The target is the SnoaL-like domain-containing protein from Steccherinum ochraceum.

Target sequence: MSGSTDAPNTPSLQLQAFLRWADAMTVKQDPVALAASVTEDFQYQSLPKSTGLPARDKASFVEYASSLMAMMSDFKSDIHEVIETDDTITVHASGQATSITGALYANEYIIIVHVAKQADGEYKLSSMKEFVDSKGMTEFMAAETKRQQERAAQAAA

Starting binder sequence: MPKYFGDPTDDEVARFRAAVRTVVASSDDDDDDDDESDELRDARAKLREMALSVGPQLIAAEFLGR

Predicted starting complex, target first:
Amino acid sequence: MSGSTDAPNTPSLQLQAFLRWADAMTVKQDPVALAASVTEDFQYQSLPKSTGLPARDKASFVEYASSLMAMMSDFKSDIHEVIETDDTITVHASGQATSITGALYANEYIIIVHVAKQADGEYKLSSMKEFVDSKGMTEFMAAETKRQQERAAQAAA
Amino acid sequence: MPKYFGDPTDDEVARFRAAVRTVVASSDDDDDDDDESDELRDARAKLREMALSVGPQLIAAEFLGR
């Protein structure tokens, strides 16, 4: 993934839009760059639905992502596979980050995005559905909440 | 008290969301050069500060179904 042309061995303009989003999220950790990578009508859904997490518009997503950026550091990600069809991209990826209690969070994703061509010919993400290992996510969040309660109790003793 | 155990006030949540809306609105006005955004720089800093003090509690509440 070294080039930026439309040749078959370089990232498509559509894939470049996803990569800009990923860079804003995990490398820059910058809510301004993140907001710039998606359309005004952007829609996000964390899946499976059984997790109970809400669908989010652009503002709600930027709020959510900003909160994640604040509680996690040392983001690392790895893209395993990309499947492109028209303006739909499916990405198999894994990632990890370290929580503010020092715990490692690692998960694996199927991310389905739609992209929309902008007036300048570049693309932005218009929707994202992010399927996660919900067991891993749920167990991590429960343990992390407990770790923070224990730290608060220890500090008060 | 650690920030993870106190629910944020409605006012704290409202201020956090206002900073988010400023950032989102600025993304619509991009393509200027880099000469403004004193307002944007302030919003970015405010958002980062409030995401640290408010954000984890909002995520925990959503995760726990509150």

Every structure and binding effect described here is computed rather than measured.

Problem: Binder V24, in helix 1, rests against target K58, A59 and V62. Can V to M at position 24 be regarded as beneficial for predicted binding?

Solution: No, it is inconsequential, and the starting design remains the running best. Methionine touches the same three residues, so its extra length apparently adds little.

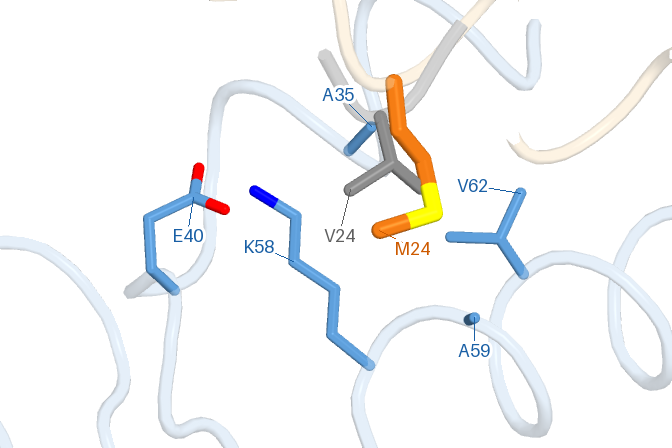
V to M at position 24 near target K58, A59 and V62, with the old side chain gray, the new one orange and target residues blue. Here and below, any dashes link polar atoms that lie close in one sampled model; the text goes by what most predictions agree on, which may be fewer bonds.

Problem: Binder R17 forms a salt bridge with target E63. Does R to Y at position 17 tighten or loosen the modelled complex?

Solution: It loosens the complex, so arginine stays. Tyrosine still touches E63 but has no positive charge to pair with it, which probably explains the loss.

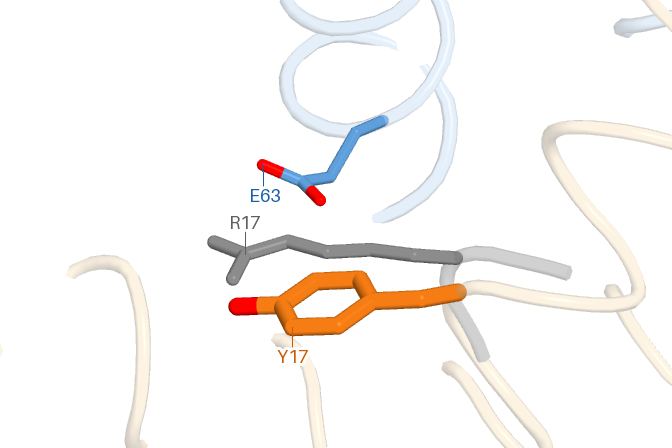
R to Y at position 17, beside target E63.

Problem: Binder E62, in helix 3, touches target P54 and pairs with target R56. After E to D at position 62, does predicted binding go down?

Solution: No, it stays level, and the substitution is set aside. Aspartate keeps both contacts, suggesting that a shorter acid serves equally well.

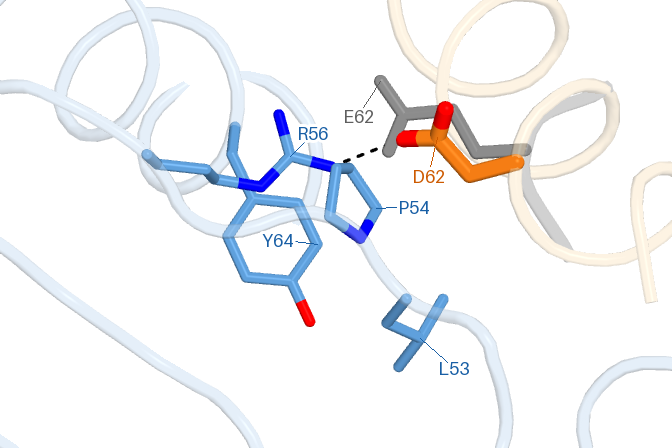
E to D at position 62, near target P54 and R56.

Problem: Binder A60, in helix 3, has no steady contact with the target. What is the predicted outcome of A to Q at position 60?

Solution: An improvement, and this design becomes the running best. Glutamine lies against target T145 and hydrogen bonds to target Q148. Its length and amide group likely let it engage polar neighbors that alanine cannot reach.

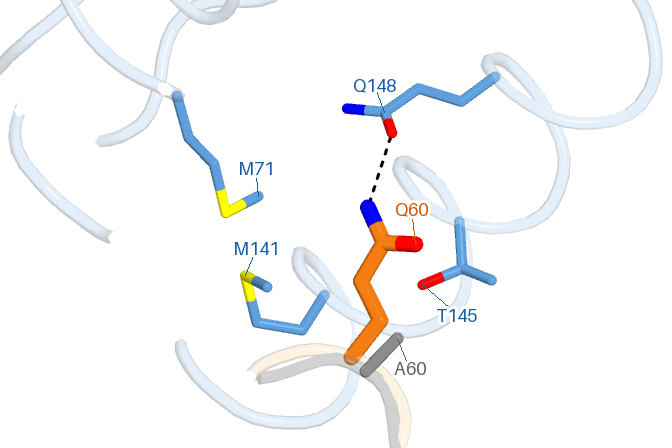
A to Q at position 60, near target T145 and Q148.

Problem: Binder L40, in helix 2, touches target V32. Predicted gain, loss or no change from L to I at position 40?

Solution: No change, and leucine stays. Isoleucine also meets V32, as might be expected of an equally large nonpolar side chain.

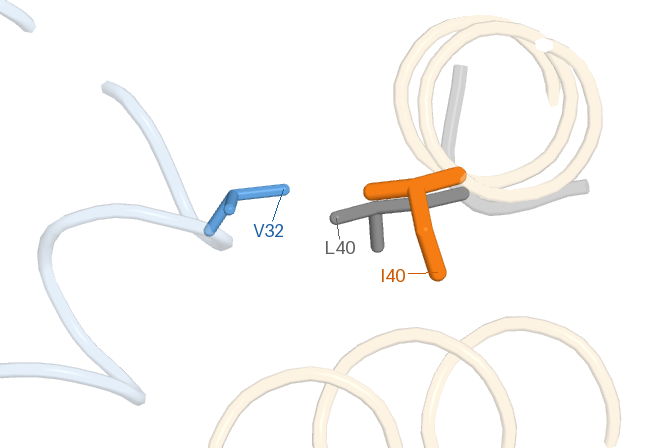
L to I at position 40, beside target V32.

Problem: Binder I59, in helix 3, nestles against target Y64, S67, L68 and M71. Is I to F at position 59 predicted to benefit binding?

Solution: No, it is detrimental and is discarded. Phenylalanine keeps Y64 and M71 and reaches target M141, but leaves S67 and L68. A flat, rigid ring seems to fit this site less well than a branched chain.

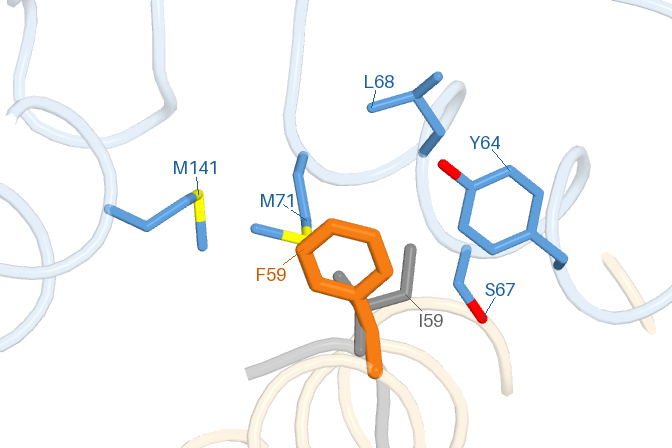
I to F at position 59, among target Y64, S67, L68, M71 and M141.

Problem: Binder R17 pairs its charge with target E63. Does R to N at position 17 tighten or loosen the modelled complex?

Solution: It loosens the complex greatly and is dropped. Asparagine touches E63 without a salt bridge, and the binder shifts. Binder R21 pairs with E63 instead, apparently without compensating. Both replacements at 17 remove the charge, and the shift may explain why this one costs more.

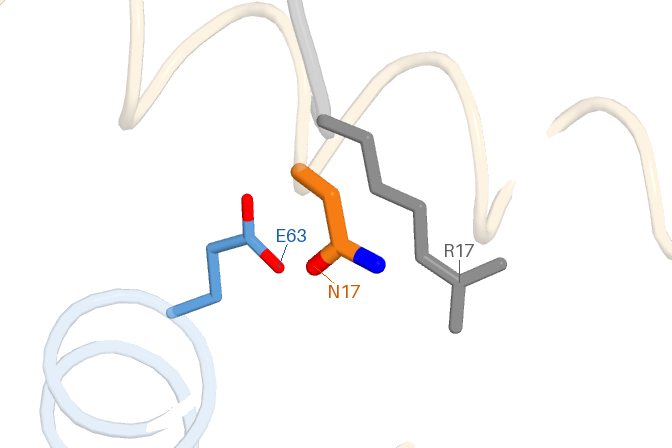
R to N at position 17, beside target E63.

Problem: Binder I59 contacts target Y64, S67, L68 and M71. After I to Y at position 59, does predicted binding go down?

Solution: Yes, it goes down, so isoleucine stays. Tyrosine retains only Y64, and neighboring binder Q60 loses its hydrogen bond to target Q148. Again, an aromatic ring appears to be the wrong shape.

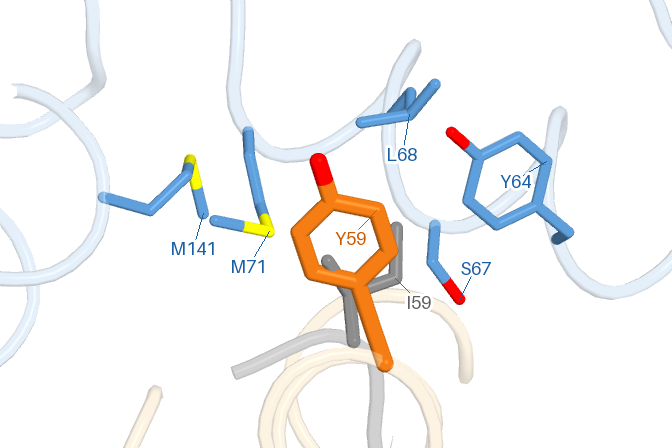
I to Y at position 59, among target Y64, S67, L68 and M71.

Problem: Binder I59 offers a purely nonpolar side chain to target Y64, S67, L68 and M71. What is the predicted outcome of I to Q at position 59?

Solution: A reduction, and it is not kept. Glutamine hydrogen bonds to S67 and the backbone of Y64, but gives up L68 and M71. The new bonds probably cannot repay the lost hydrophobic contact and the cost of taking an amide out of water.

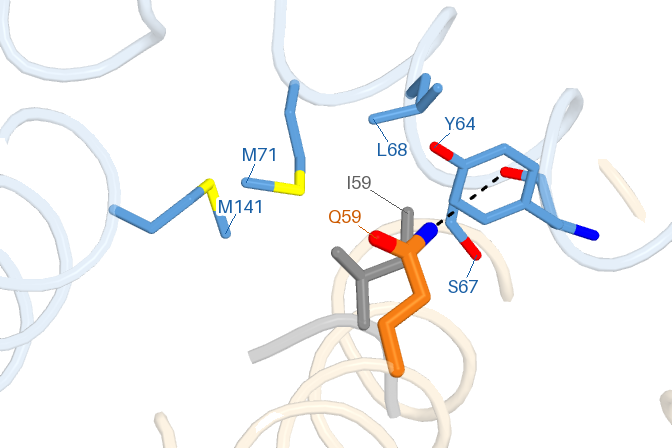
I to Q at position 59, among target Y64, S67, L68 and M71.

Problem: Binder F63, in helix 3, lies against target L53, M137 and M141. Predicted gain, loss or no change from F to Y at position 63?

Solution: No change, and phenylalanine stays. Tyrosine keeps all three contacts and adds a hydrogen bond to target Y64. That bond may merely replace one the hydroxyl would make with water.

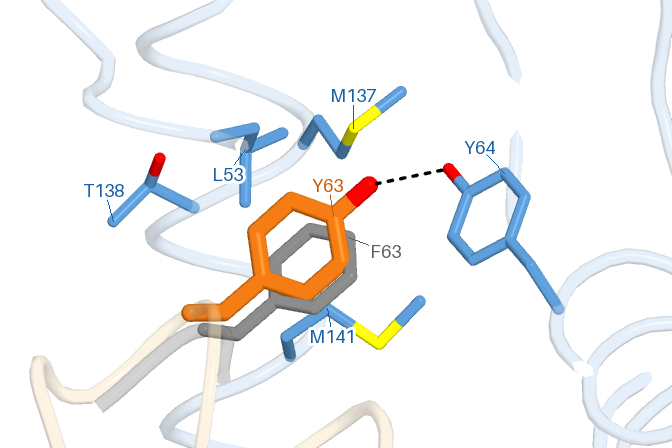
F to Y at position 63, near target L53, Y64, M137 and M141.

Problem: Binder A51, in helix 2, touches target S66. Can A to L at position 51 be regarded as beneficial for predicted binding?

Solution: No, it is highly detrimental and is discarded. The binder can no longer be placed reliably on the target. Leucine may be too bulky for a close approach, though there are no dependable contacts to confirm this.

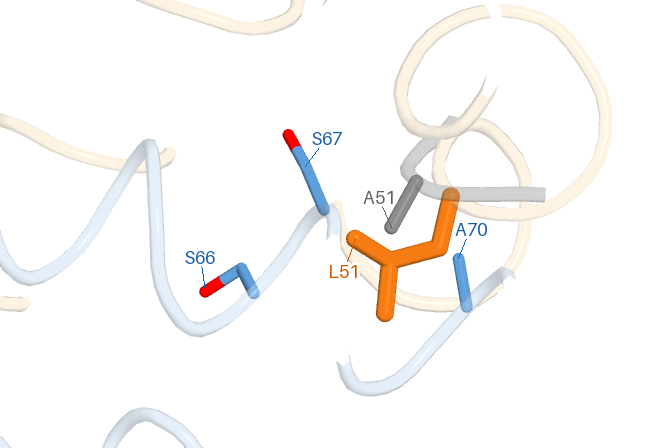
A to L at position 51, near target S66, S67 and A70.

Problem: Binder V24 sits against target K58, A59 and V62. Does V to I at position 24 tighten or loosen the modelled complex?

Solution: Neither; the modelled complex is about as stable, and valine stays. Isoleucine keeps all three partners. As with methionine, a larger nonpolar side chain seems tolerated without being rewarded.

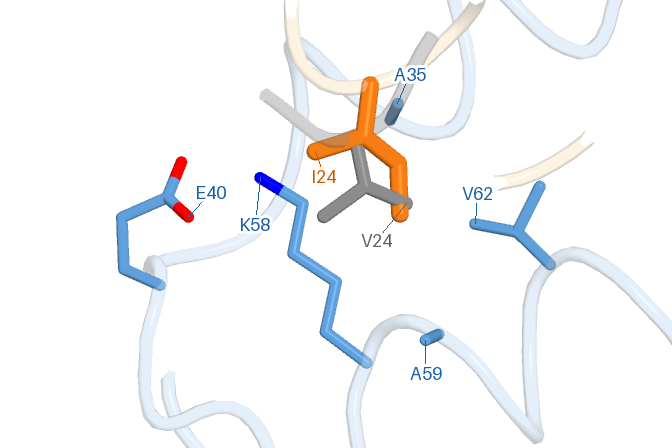
V to I at position 24, near target K58, A59 and V62.

Problem: Binder L58, in helix 3, only grazes target E63. After L to A at position 58, does predicted binding go down?

Solution: Yes, it goes down sharply, so leucine stays. No trustworthy bound arrangement emerges, which so slight a contact does not explain. Leucine may instead support the binder's own fold.

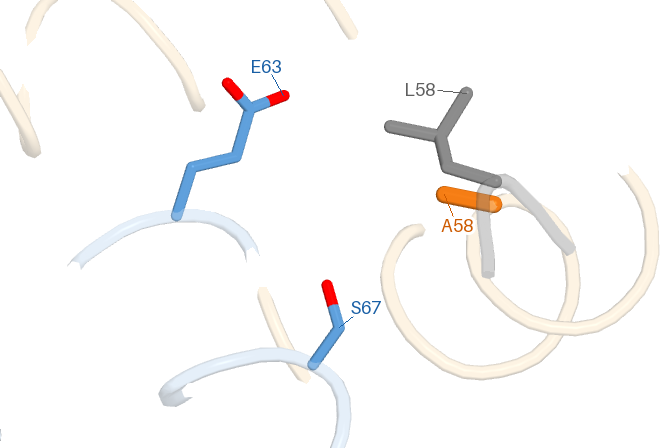
L to A at position 58, near target E63 and S67.

Problem: Binder I59 fills the space beside target Y64, S67, L68 and M71. What is the predicted outcome of I to L at position 59?

Solution: No meaningful shift, and the running best stands. Leucine preserves all four contacts, unlike phenylalanine, tyrosine or glutamine. The site appears to favor an aliphatic side chain of this size, with either branching pattern.

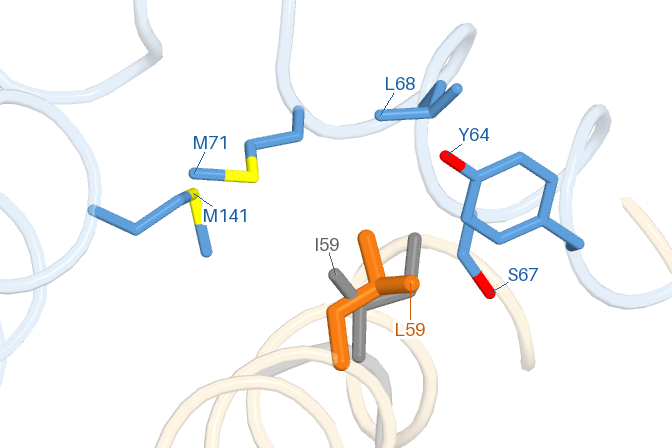
I to L at position 59, among target Y64, S67, L68 and M71.

Problem: Binder V23, in helix 1, touches target V32. Predicted gain, loss or no change from V to N at position 23?

Solution: A large loss, and the substitution is dropped. The binder's placement becomes uncertain. A polar amide plausibly makes a poor partner for nonpolar V32, and asparagine may also destabilize the helix.

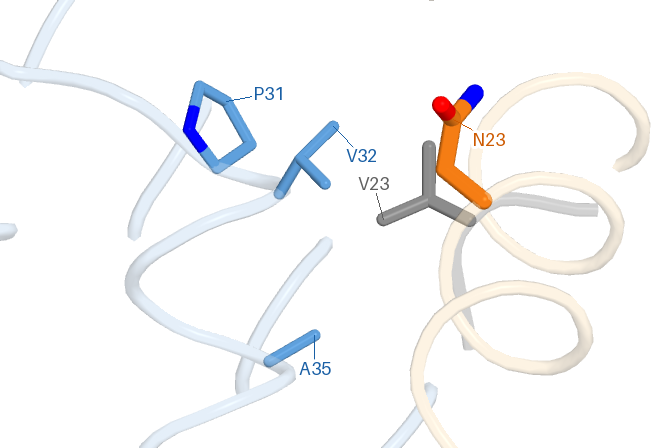
V to N at position 23, near target P31, V32 and A35.

Problem: Binder S27, in helix 1, touches target A35 and hydrogen bonds to target E40 and K58. Is S to D at position 27 predicted to benefit binding?

Solution: No, it is detrimental, so serine stays. Aspartate holds no steady contact with the target. It cannot donate a hydrogen bond as serine does, and E40 probably repels its negative charge.

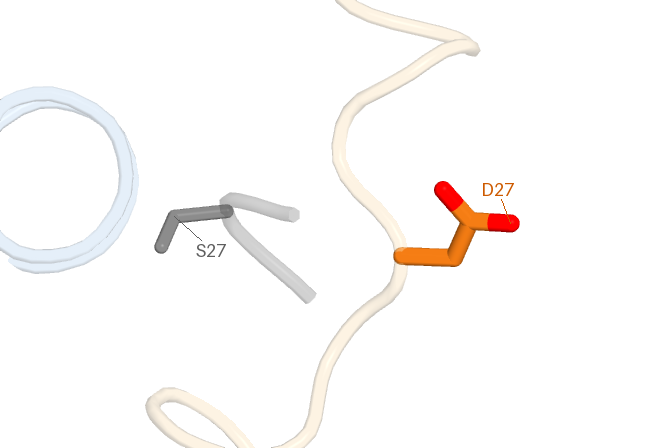
S to D at position 27, with the old binder overlaid on the new pose.

Problem: Binder P56, in helix 3, touches target M71. Does P to F at position 56 tighten or loosen the modelled complex?

Solution: It tightens the complex, and this design becomes the running best, with Q60 retained. Phenylalanine keeps M71 and extends to target M141 and Q148. Nearby, binder L52 gains contact with M71 while binder I59 loses it. The ring likely covers hydrophobic methionine surface that proline is too small to span.

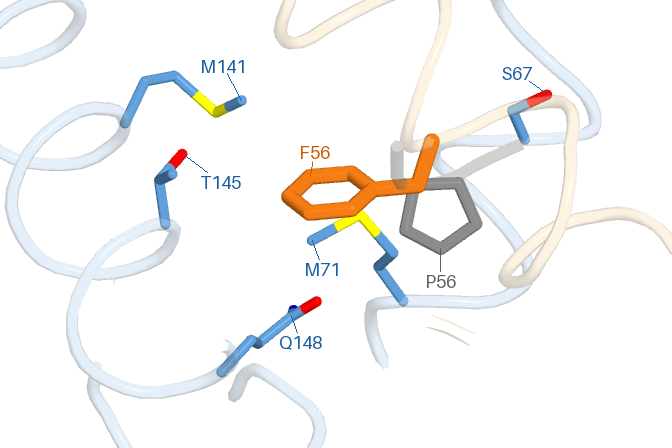
P to F at position 56, near target M71, M141 and Q148.

Problem: Binder V24 contacts target K58, A59 and V62. After V to Q at position 24, does predicted binding go down?

Solution: Yes, it goes down steeply, and valine stays. Glutamine keeps K58 and A59 but loses V62, and binder S27 loses its hydrogen bond to K58. Since similarly sized methionine is tolerated in an earlier step, polarity is a likelier cause than bulk.

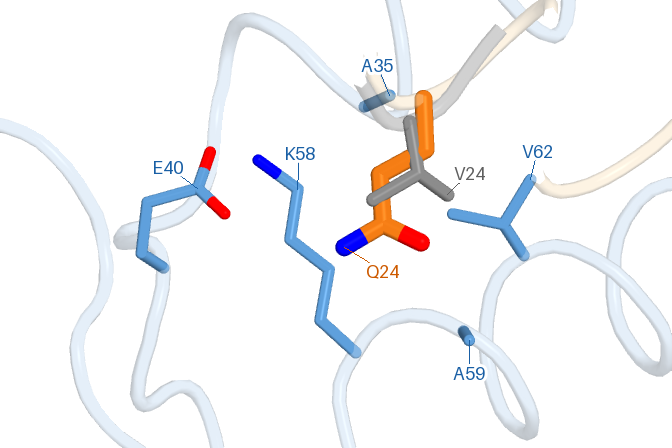
V to Q at position 24, near target K58, A59 and V62.

Problem: Binder F5, in a loop, has no steady target contact in the running best. What is the predicted outcome of F to T at position 5?

Solution: No meaningful shift, and it is not carried forward. Threonine finds no lasting partner either, so this position probably contributes little.

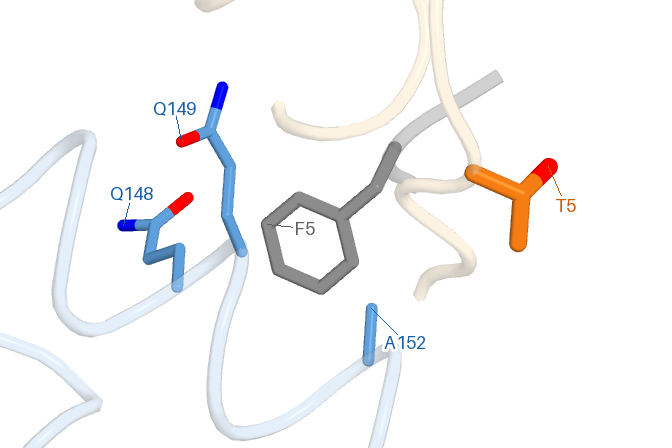
F to T at position 5, near target Q148, Q149 and A152.

The best design overall carries two substitutions, A to Q at position 60 and P to F at position 56. It is predicted to bind far better than the starting design, with a confidently modelled interface.

Final binder sequence: MPKYFGDPTDDEVARFRAAVRTVVASSDDDDDDDDESDELRDARAKLREMALSVGFQLIQAEFLGR

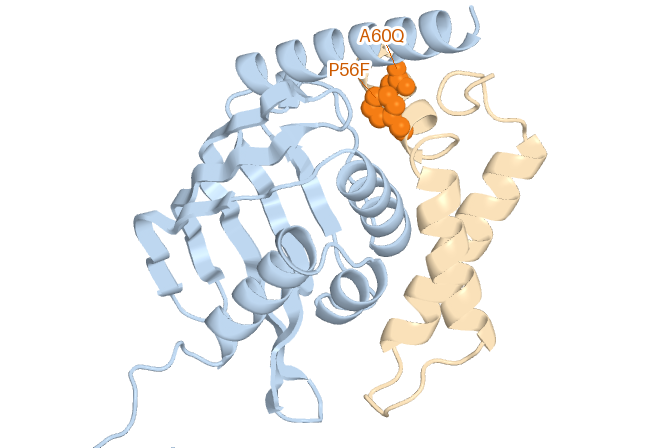
The final complex, with the target pale blue, the binder pale orange and the substituted side chains as orange spheres.

Against this target, the predictions favor a well-fitted hydrophobic surface on binder helix 3: phenylalanine at 56 for target M71 and M141, isoleucine or leucine at 59 for target Y64 and L68, and phenylalanine or tyrosine at 63 for target L53, M137 and M141. On helix 1, they favor valine at 23 for target P31 and V32, and valine, isoleucine or methionine at 24 for target A59 and V62.

The favored polar residues each have a partner on the target: arginine at 17 for E63, serine at 27 for K58, glutamine at 60 for T145 or Q148, and either acid at 62 for R56. The predictions argue against removing the charge at 17, adding an acid at 27, placing amides at 23, 24 or 59, putting rings at 59, enlarging the alanine at 51 to leucine, or trimming the leucine at 58.